# A nanobody against a bacterial PIN domain protein

The target is a bacterial PIN domain-containing protein: MNLLLDTHALIWAANEPEKLPSAVRSAIEDPDNHIWISAVSAIEVAIKFRIGKLEGADELAKRFETVIAGFGFDQLPISVAHASLAGLLPFDHRDPFDRILIAQSQIEQYALVSNEKLFDQLGVIRFW

The starting nanobody, numbered sequentially along its chain: EVQLVESGGGLVQAGGSLRLSCVASGITNAFNLAAWYRQPPGNERDWVATIEGSSTIYADSVKGRFTVSRDNAKNTLYLQMNSLEPEDTATYYCWDQKNRIWGQGTLVTVSS

Predicted complex (target, then binder):
């Protein structure tokens, strides 16, 4: 199964995996699943680190590509198609990071791993 | 017009079983990436199970009791629900990711 992590799920998977529901943790650890990390999570983690709001995940911020590769996670770049759809999504959710993740989930047909229940109304399969 | 129609809901006693169906019309090859959700009375819609190809994942609350499956020839998604509990009482919805559509829902009531 192709799974796209939101940024909070990534931070927990990398730093505090006990905070993940057992179904989510098992899915992330299953070798038959492909775990995708959006480039949008790289910028969000870097911003949180720079402003002092990233507790305990300093290595993720400083060595993002190395850390996600060490977990066996695949990089998902942001395409023009992803960005264009994110801007056009016909709903009021204004967080541009979330809109990019939703657009990538829709275009790539990846299930979105997130504890944000509002995403259930936004045209993606979410599991948590 | 693309439509998803759930069926198979009803009243069942605790410990019982039900099989829900979700039939897609107006499209072929539905449910490559699909899910079941449920909305308990007075609560928000919760994720239940996801299927992609032959891979399945389940919410902790239903793992070992529910099985999602698909019949491509019938363009139908299934949810087999065993060992039902009163907390499984909800309206159950199917979702097809490619077409980004919901079904209308089917009510499951589990009595104690």
């Amino acid at each position: 199964m192709n799974l796209l992590l939101d940024t909070h799920a990534l931070i927990w998977a990398a730093n505090e995996p006990e905070k993940l529901p057992s179904a989510v943790r098992s899915a992330i650890e299953d070798p038959d699943n492909h775990i995708w990390i959006s480039a949008v999570s790289a910028i969000e983690v870097a911003i949180k680190f720079r402003i002092g709001k990233l507790e305990g995940a300093d290595e993720l911020a400083k060595r993002f590509e190395t850390v996600i590769a060490g977990f066996g996670f695949d990089q998902l770049p942001i395409s023009v198609a992803h960005a264009s759809l994110a801007g056009l999504l016909p709903f009021d959710h204004r967080d541009p990071f979330d809109r990019i993740l939703i657009a990538q989930s829709q275009i790539e047909q990846y299930a979105l791993v997130s504890n944000e229940k509002l995403f259930d109304q936004l045209g993606v399969i979410r599991f948590w | 017009e693309v439509q998803l129609v759930e069926s198979g809901g009803g009243l069942v006693q605790a410990g019982g079983s039900l099989r829900l169906s979700c039939v897609a019309s107006g499209i072929t090859n539905a449910f490559n990436l699909a899910a079941w959700y449920r909305q308990p009375p007075g609560n928000e819609r919760d994720w239940v199970a996801t299927i992609e190809g032959s891979s399945t994942i389940y919410a902790d609350s239903v793992k070992g009791r529910f099985t999602v499956s698909r019949d491509n020839a019938k363009n139908t998604l299934y949810l087999q629900m065993n060992s039902l509990e009163p907390e499984d009482t909800a309206t159950y919805y199917c979702w097809d990711q490619k077409n980004r559509i919901w079904g209308q829902g089917t009510l499951v009531t589990v009595s104690s």

Nothing here was measured in a lab: every structure and outcome is a computed prediction.

## CDR2 and the target's chain ends

With T50L in place, the target is predicted to be engaged far better than by the starting design. Thr50, in the binder's CDR2, rests against target Met1 and Ile125. Leucine keeps both and also reaches Phe127, so a larger, nonpolar side chain probably suits this hydrophobic patch. This variant becomes the incumbent, the design to beat.

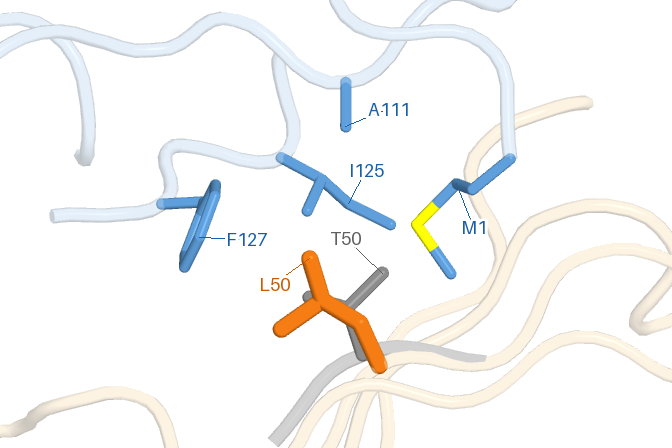
T50L beside target Met1, Ile125 and Phe127, with the old side chain gray, the new one orange and the target's residues blue. The close-ups each come from a single predicted structure, whose polar contacts are dashed; the discussion ignores those that don't recur across predictions.

For the E52D variant, predicted affinity falls. Glu52 in CDR2 hydrogen-bonds to both the backbone and side chain of target Asn2. The shorter aspartate keeps only the backbone bond, which may be the cost in this setting. Glu52 stays.

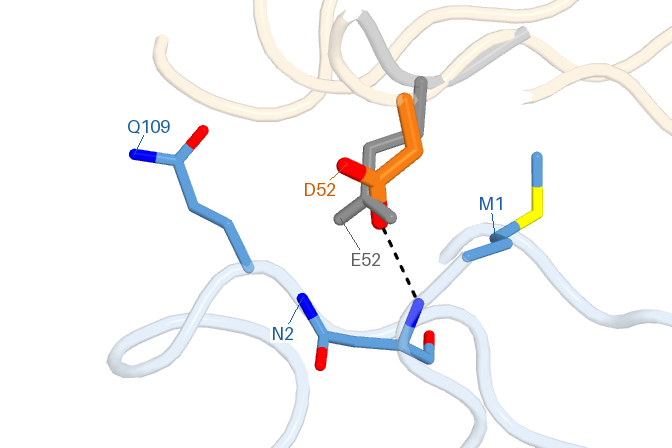
E52D with target Met1 and Asn2.

## CDR1 and CDR3 around target Ile125

Q97W+R100I is computed to be highly unfavorable for binding. In CDR3, Gln97 hydrogen-bonds to the backbone of target Gly123 and Ile125, while Arg100 lies against Gln106 and Gly123. The variant has no reliable pose and is dropped. Replacing a bonded amide with a bulky ring is a plausible cause, but the two swaps cannot be separated.

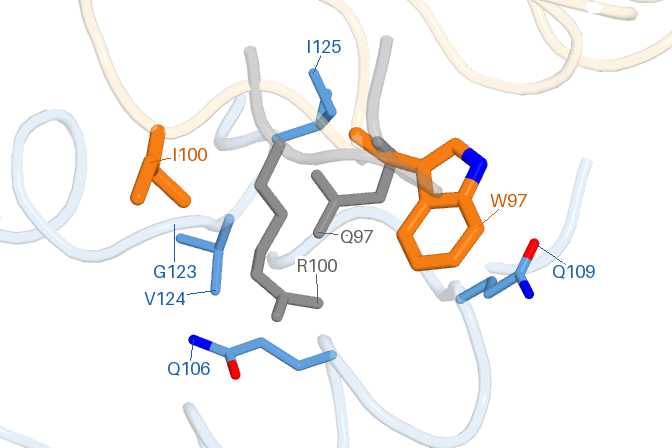
Q97W+R100I with target Gln106, Gly123, Val124 and Ile125.

As a result of A35K, much of the predicted affinity is lost. Ala35 in CDR1 sits against target Ile125, and with lysine no convincing complex forms. A long, charged side chain probably cannot fit this close, nonpolar contact, so alanine stays.

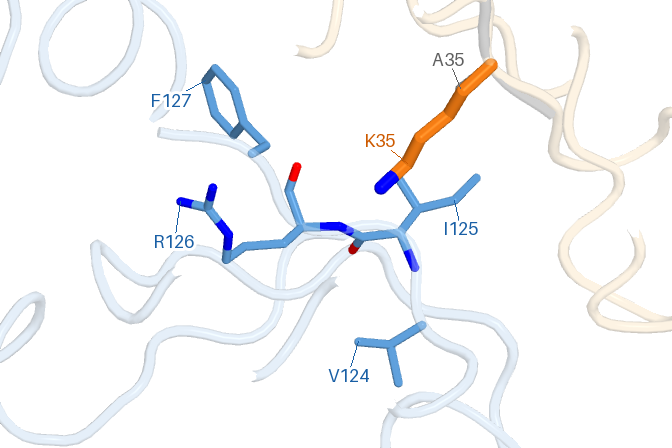
A35K laid onto the earlier design's pose, with target Val124, Ile125, Arg126 and Phe127.

With Q97N in place, modelled binding is about as good as the incumbent's. The shorter amide keeps the bond to the target's Ile125 backbone, gives up Gly123 and Val124, and bonds to Gln109 instead. The exchange appears even, and Gln97 remains.

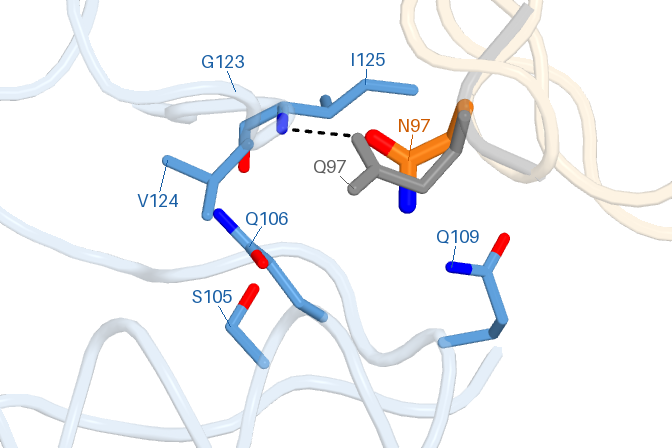
Q97N with target Gln109, Gly123, Val124 and Ile125.

For the R100Y variant, expected affinity drops. Tyrosine retains the arginine's contact with target Gln106 but loses Gly123. A rigid ring may follow this surface less well than a flexible chain, and the swap is not kept.

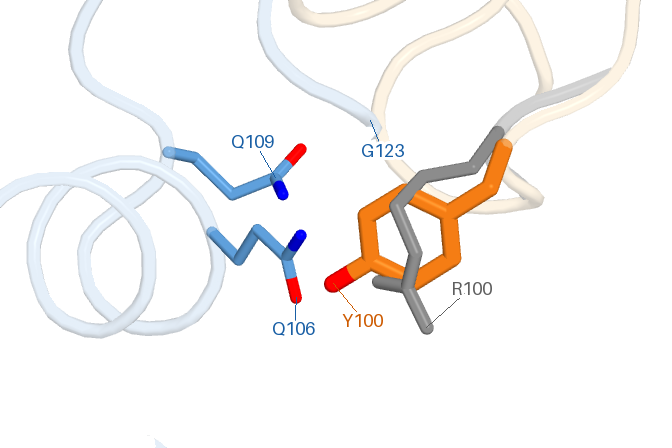
R100Y with target Gln106 and Gly123.

L33W is predicted to be very unfavorable for binding. Leu33 in CDR1 nestles among target Gln109, Tyr110, Ala111 and Ile125. Tryptophan leaves the binder without a dependable pose, suggesting that the site cannot take so large a ring. Leucine stays.

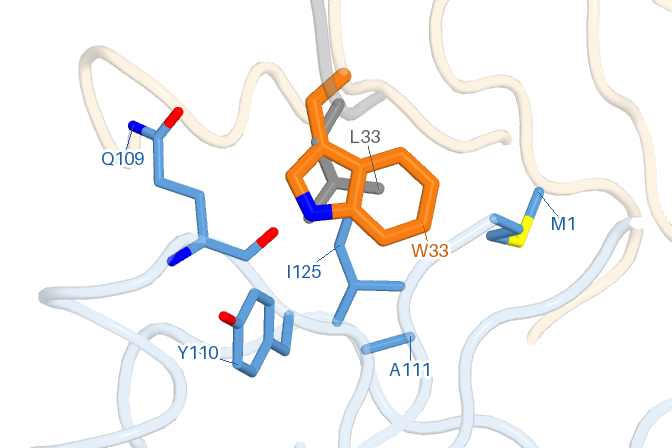
L33W with target Gln109, Tyr110, Ala111 and Ile125.

## The edges near target Met1 and Gln109

With N32H+S55G, predicted affinity is neither gained nor lost. Asn32 in CDR1 has no steady partner, and histidine only brushes target Gln109. In CDR2, glycine gives up most of Ser55's contact with target Met1. The swaps could each be harmless or could offset one another, and the incumbent stands.

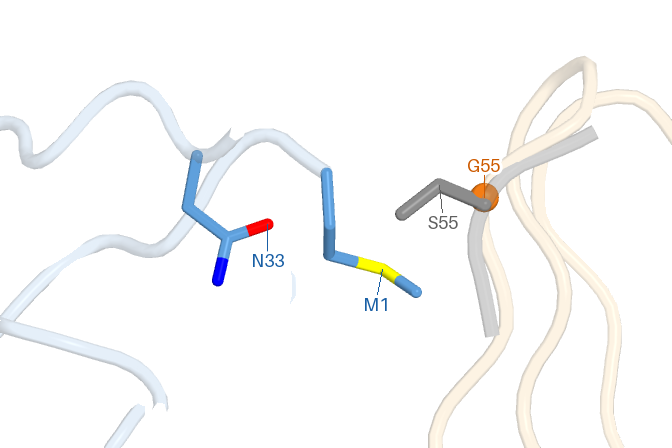
The S55G swap of this pair, with target Met1 and Asn33.

With E52D+R100Q in place, the target is predicted to be engaged better than by the incumbent. Asp52 again holds only the backbone of target Asn2. Gln100 forms a hydrogen bond to the target's Gly123 backbone, which arginine merely touched, and the binder's Gln97 and Lys98 gain bonds to Ser105 and Gln109. Since E52D alone was a setback, the gain likely depends on Gln100, though R100Q is never tried alone. Both swaps are carried forward.

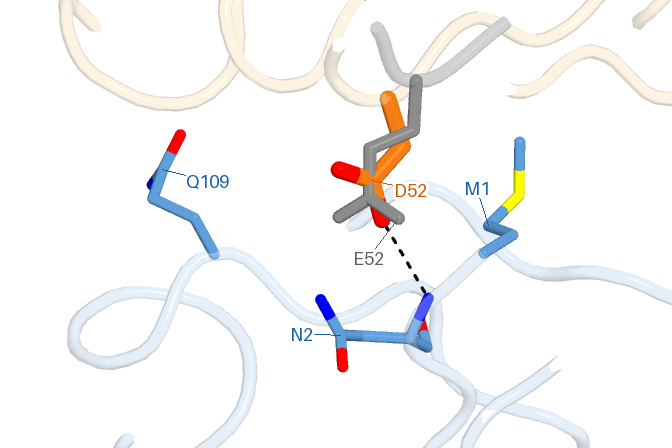
The E52D swap of this pair, with target Met1 and Asn2.

For S55G on its own, computed affinity rises. In the current incumbent, Ser55 bonds to the backbone of target Met1. Glycine hardly touches that residue, but the binder's Ser54 takes over the bond and its Ile57 reaches target Leu3. Glycine's flexibility may let the loop settle better. The earlier level result included His32 and lacked Asp52 and Gln100, so context may matter. Gly55 joins the incumbent.

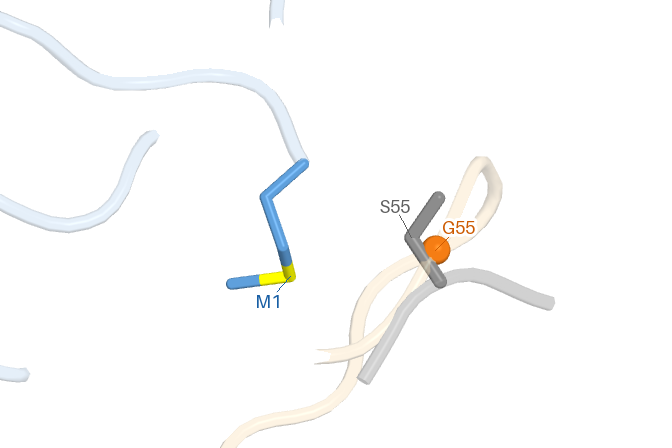
S55G with target Met1.

K98G is favorable for predicted binding. Lys98 in CDR3 now only grazes target Gln109, whereas Gly98 bonds to it through the backbone. The binder's Gln97 shifts a bond from target Gly123 to Ser105, and Asp52 gains one to the Asn2 side chain. Position 98 seems to contribute through its main chain, which glycine may position more easily. This variant is the new incumbent.

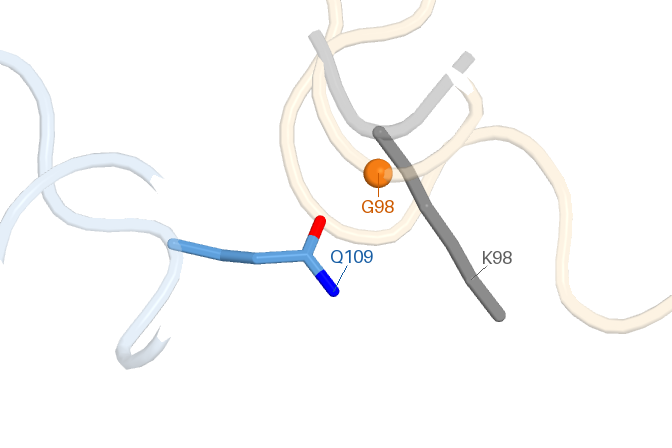
K98G with target Gln109.

As a result of I57L, expected affinity is essentially unchanged. Both side chains, in CDR2, cover target Met1, Leu3 and Phe127. Hydrophobic bulk seems to matter more here than where the chain branches, and Ile57 is retained.

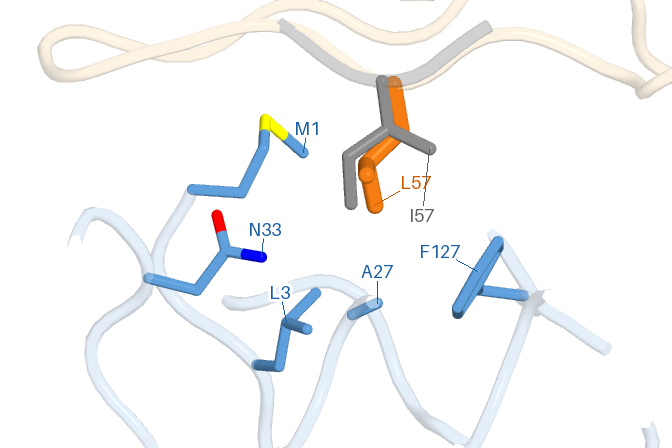
I57L with target Met1, Leu3 and Phe127.

With G55Y in place, modelled binding is far worse than the incumbent's. Tyrosine adds packing against target Met1 and Asp32, but the binder loses Ser54's bond to Met1, Asp52's bond to the Asn2 side chain and Leu50's contact with Phe127. The ring appears to disturb CDR2's fit, so glycine stays.

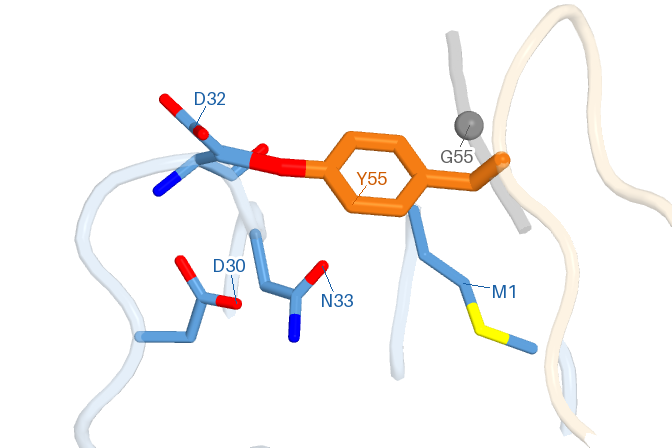
G55Y with target Met1 and Asp32.

For the N32L variant, predicted affinity stays level. At binder position 32, asparagine and leucine alike only skim target Gln109, so the position probably contributes little. Asn32 is kept.

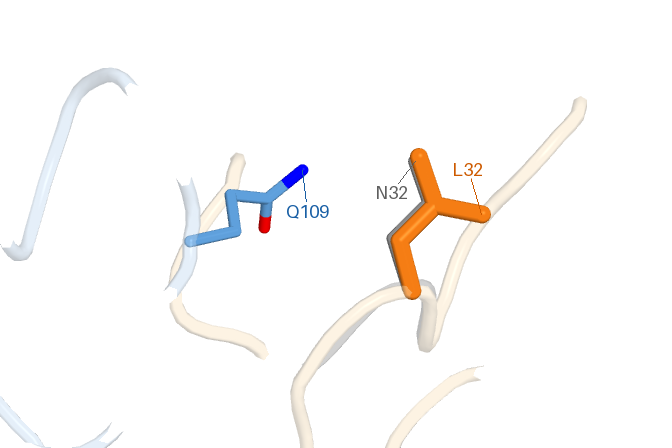
N32L with target Gln109.

## The center of the interface

L50T+Q97R is computed to be strongly unfavorable for binding. It replaces the leucine that covers target Ile125 and Phe127, along with the glutamine that bonds to Ser105 and the Ile125 backbone. No trustworthy pose emerges, and the pair is dropped. Threonine already did much worse than leucine at position 50, so arginine's share of the loss is unknown.

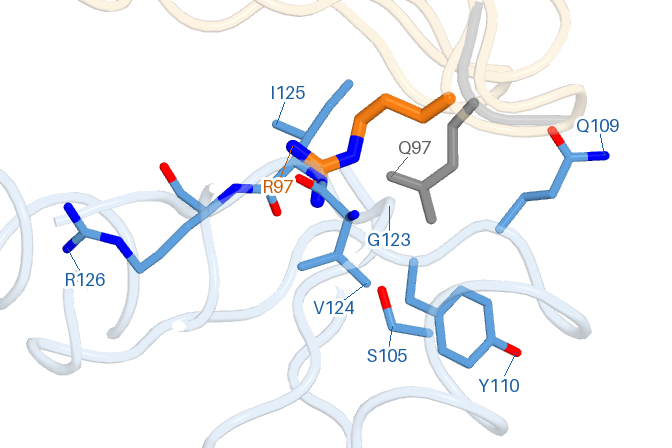
The Q97R swap of this pair, laid onto the earlier design's pose, with target Ser105, Val124 and Ile125.

As a result of L33F, a great deal of predicted affinity is lost. Phenylalanine keeps leucine's packing on target Gln109, Tyr110 and Ile125 and adds Ala111. However, the backbone bond from position 33 to Gln109 disappears, as do Gln97's bonds to target Ser105. As with tryptophan, the ring probably crowds the site, and Leu33 stays.

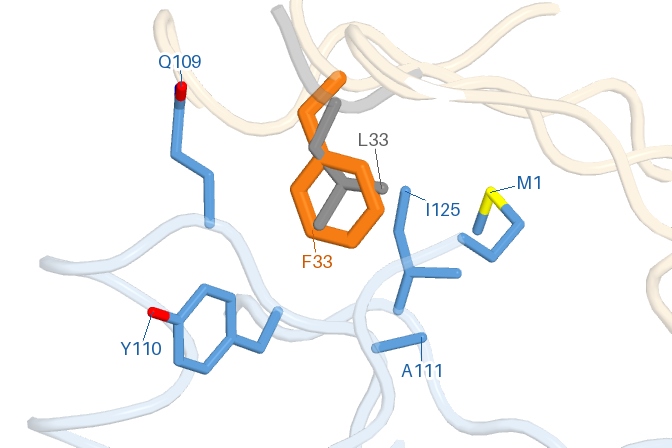
L33F with target Gln109, Tyr110, Ala111 and Ile125.

## The whole interface

The best design carries T50L+E52D+S55G+K98G+R100Q and is predicted to bind far better than the start, in a confidently modelled complex: EVQLVESGGGLVQAGGSLRLSCVASGITNAFNLAAWYRQPPGNERDWVALIDGSGTIYADSVKGRFTVSRDNAKNTLYLQMNSLEPEDTATYYCWDQGNQIWGQGTLVTVSS

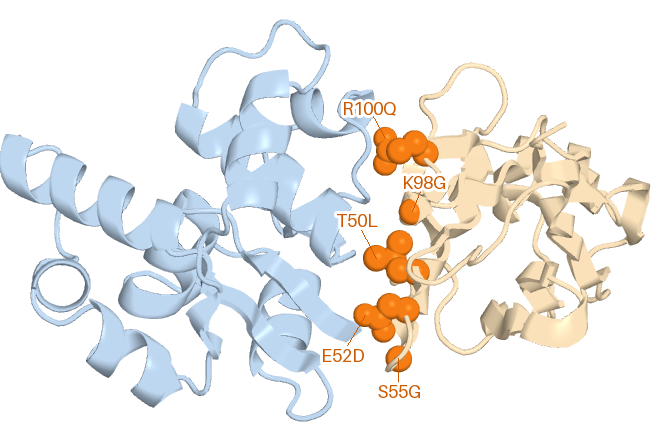
The final complex, with the target pale blue, the binder pale orange and the side chains that differ from the start as orange spheres.

The predictions favor a closely fitted hydrophobic center. Binder Leu33, Ala35, Leu50 and Trp95 surround target Ile125, while Trp47, Leu50 and Ile57 cover Phe127. Leucine is preferred over threonine at 50, either isoleucine or leucine serves at 57, and 35 does best left small.

Around that center, they favor polar groups that bond to the target, often to its backbone: an amide at 97 for Ile125, Ser54 for Met1, and Gln100 for Gly123 together with Asp52 for Asn2. Glycine is favored at 55 and 98, and position 32 appears tolerant.

The predictions argue against aromatic rings at 33, 55 and 100, lysine at 35, and Asp52 while Arg100 remains. Tryptophan and arginine at 97 are suspect, though each was tried only alongside another swap.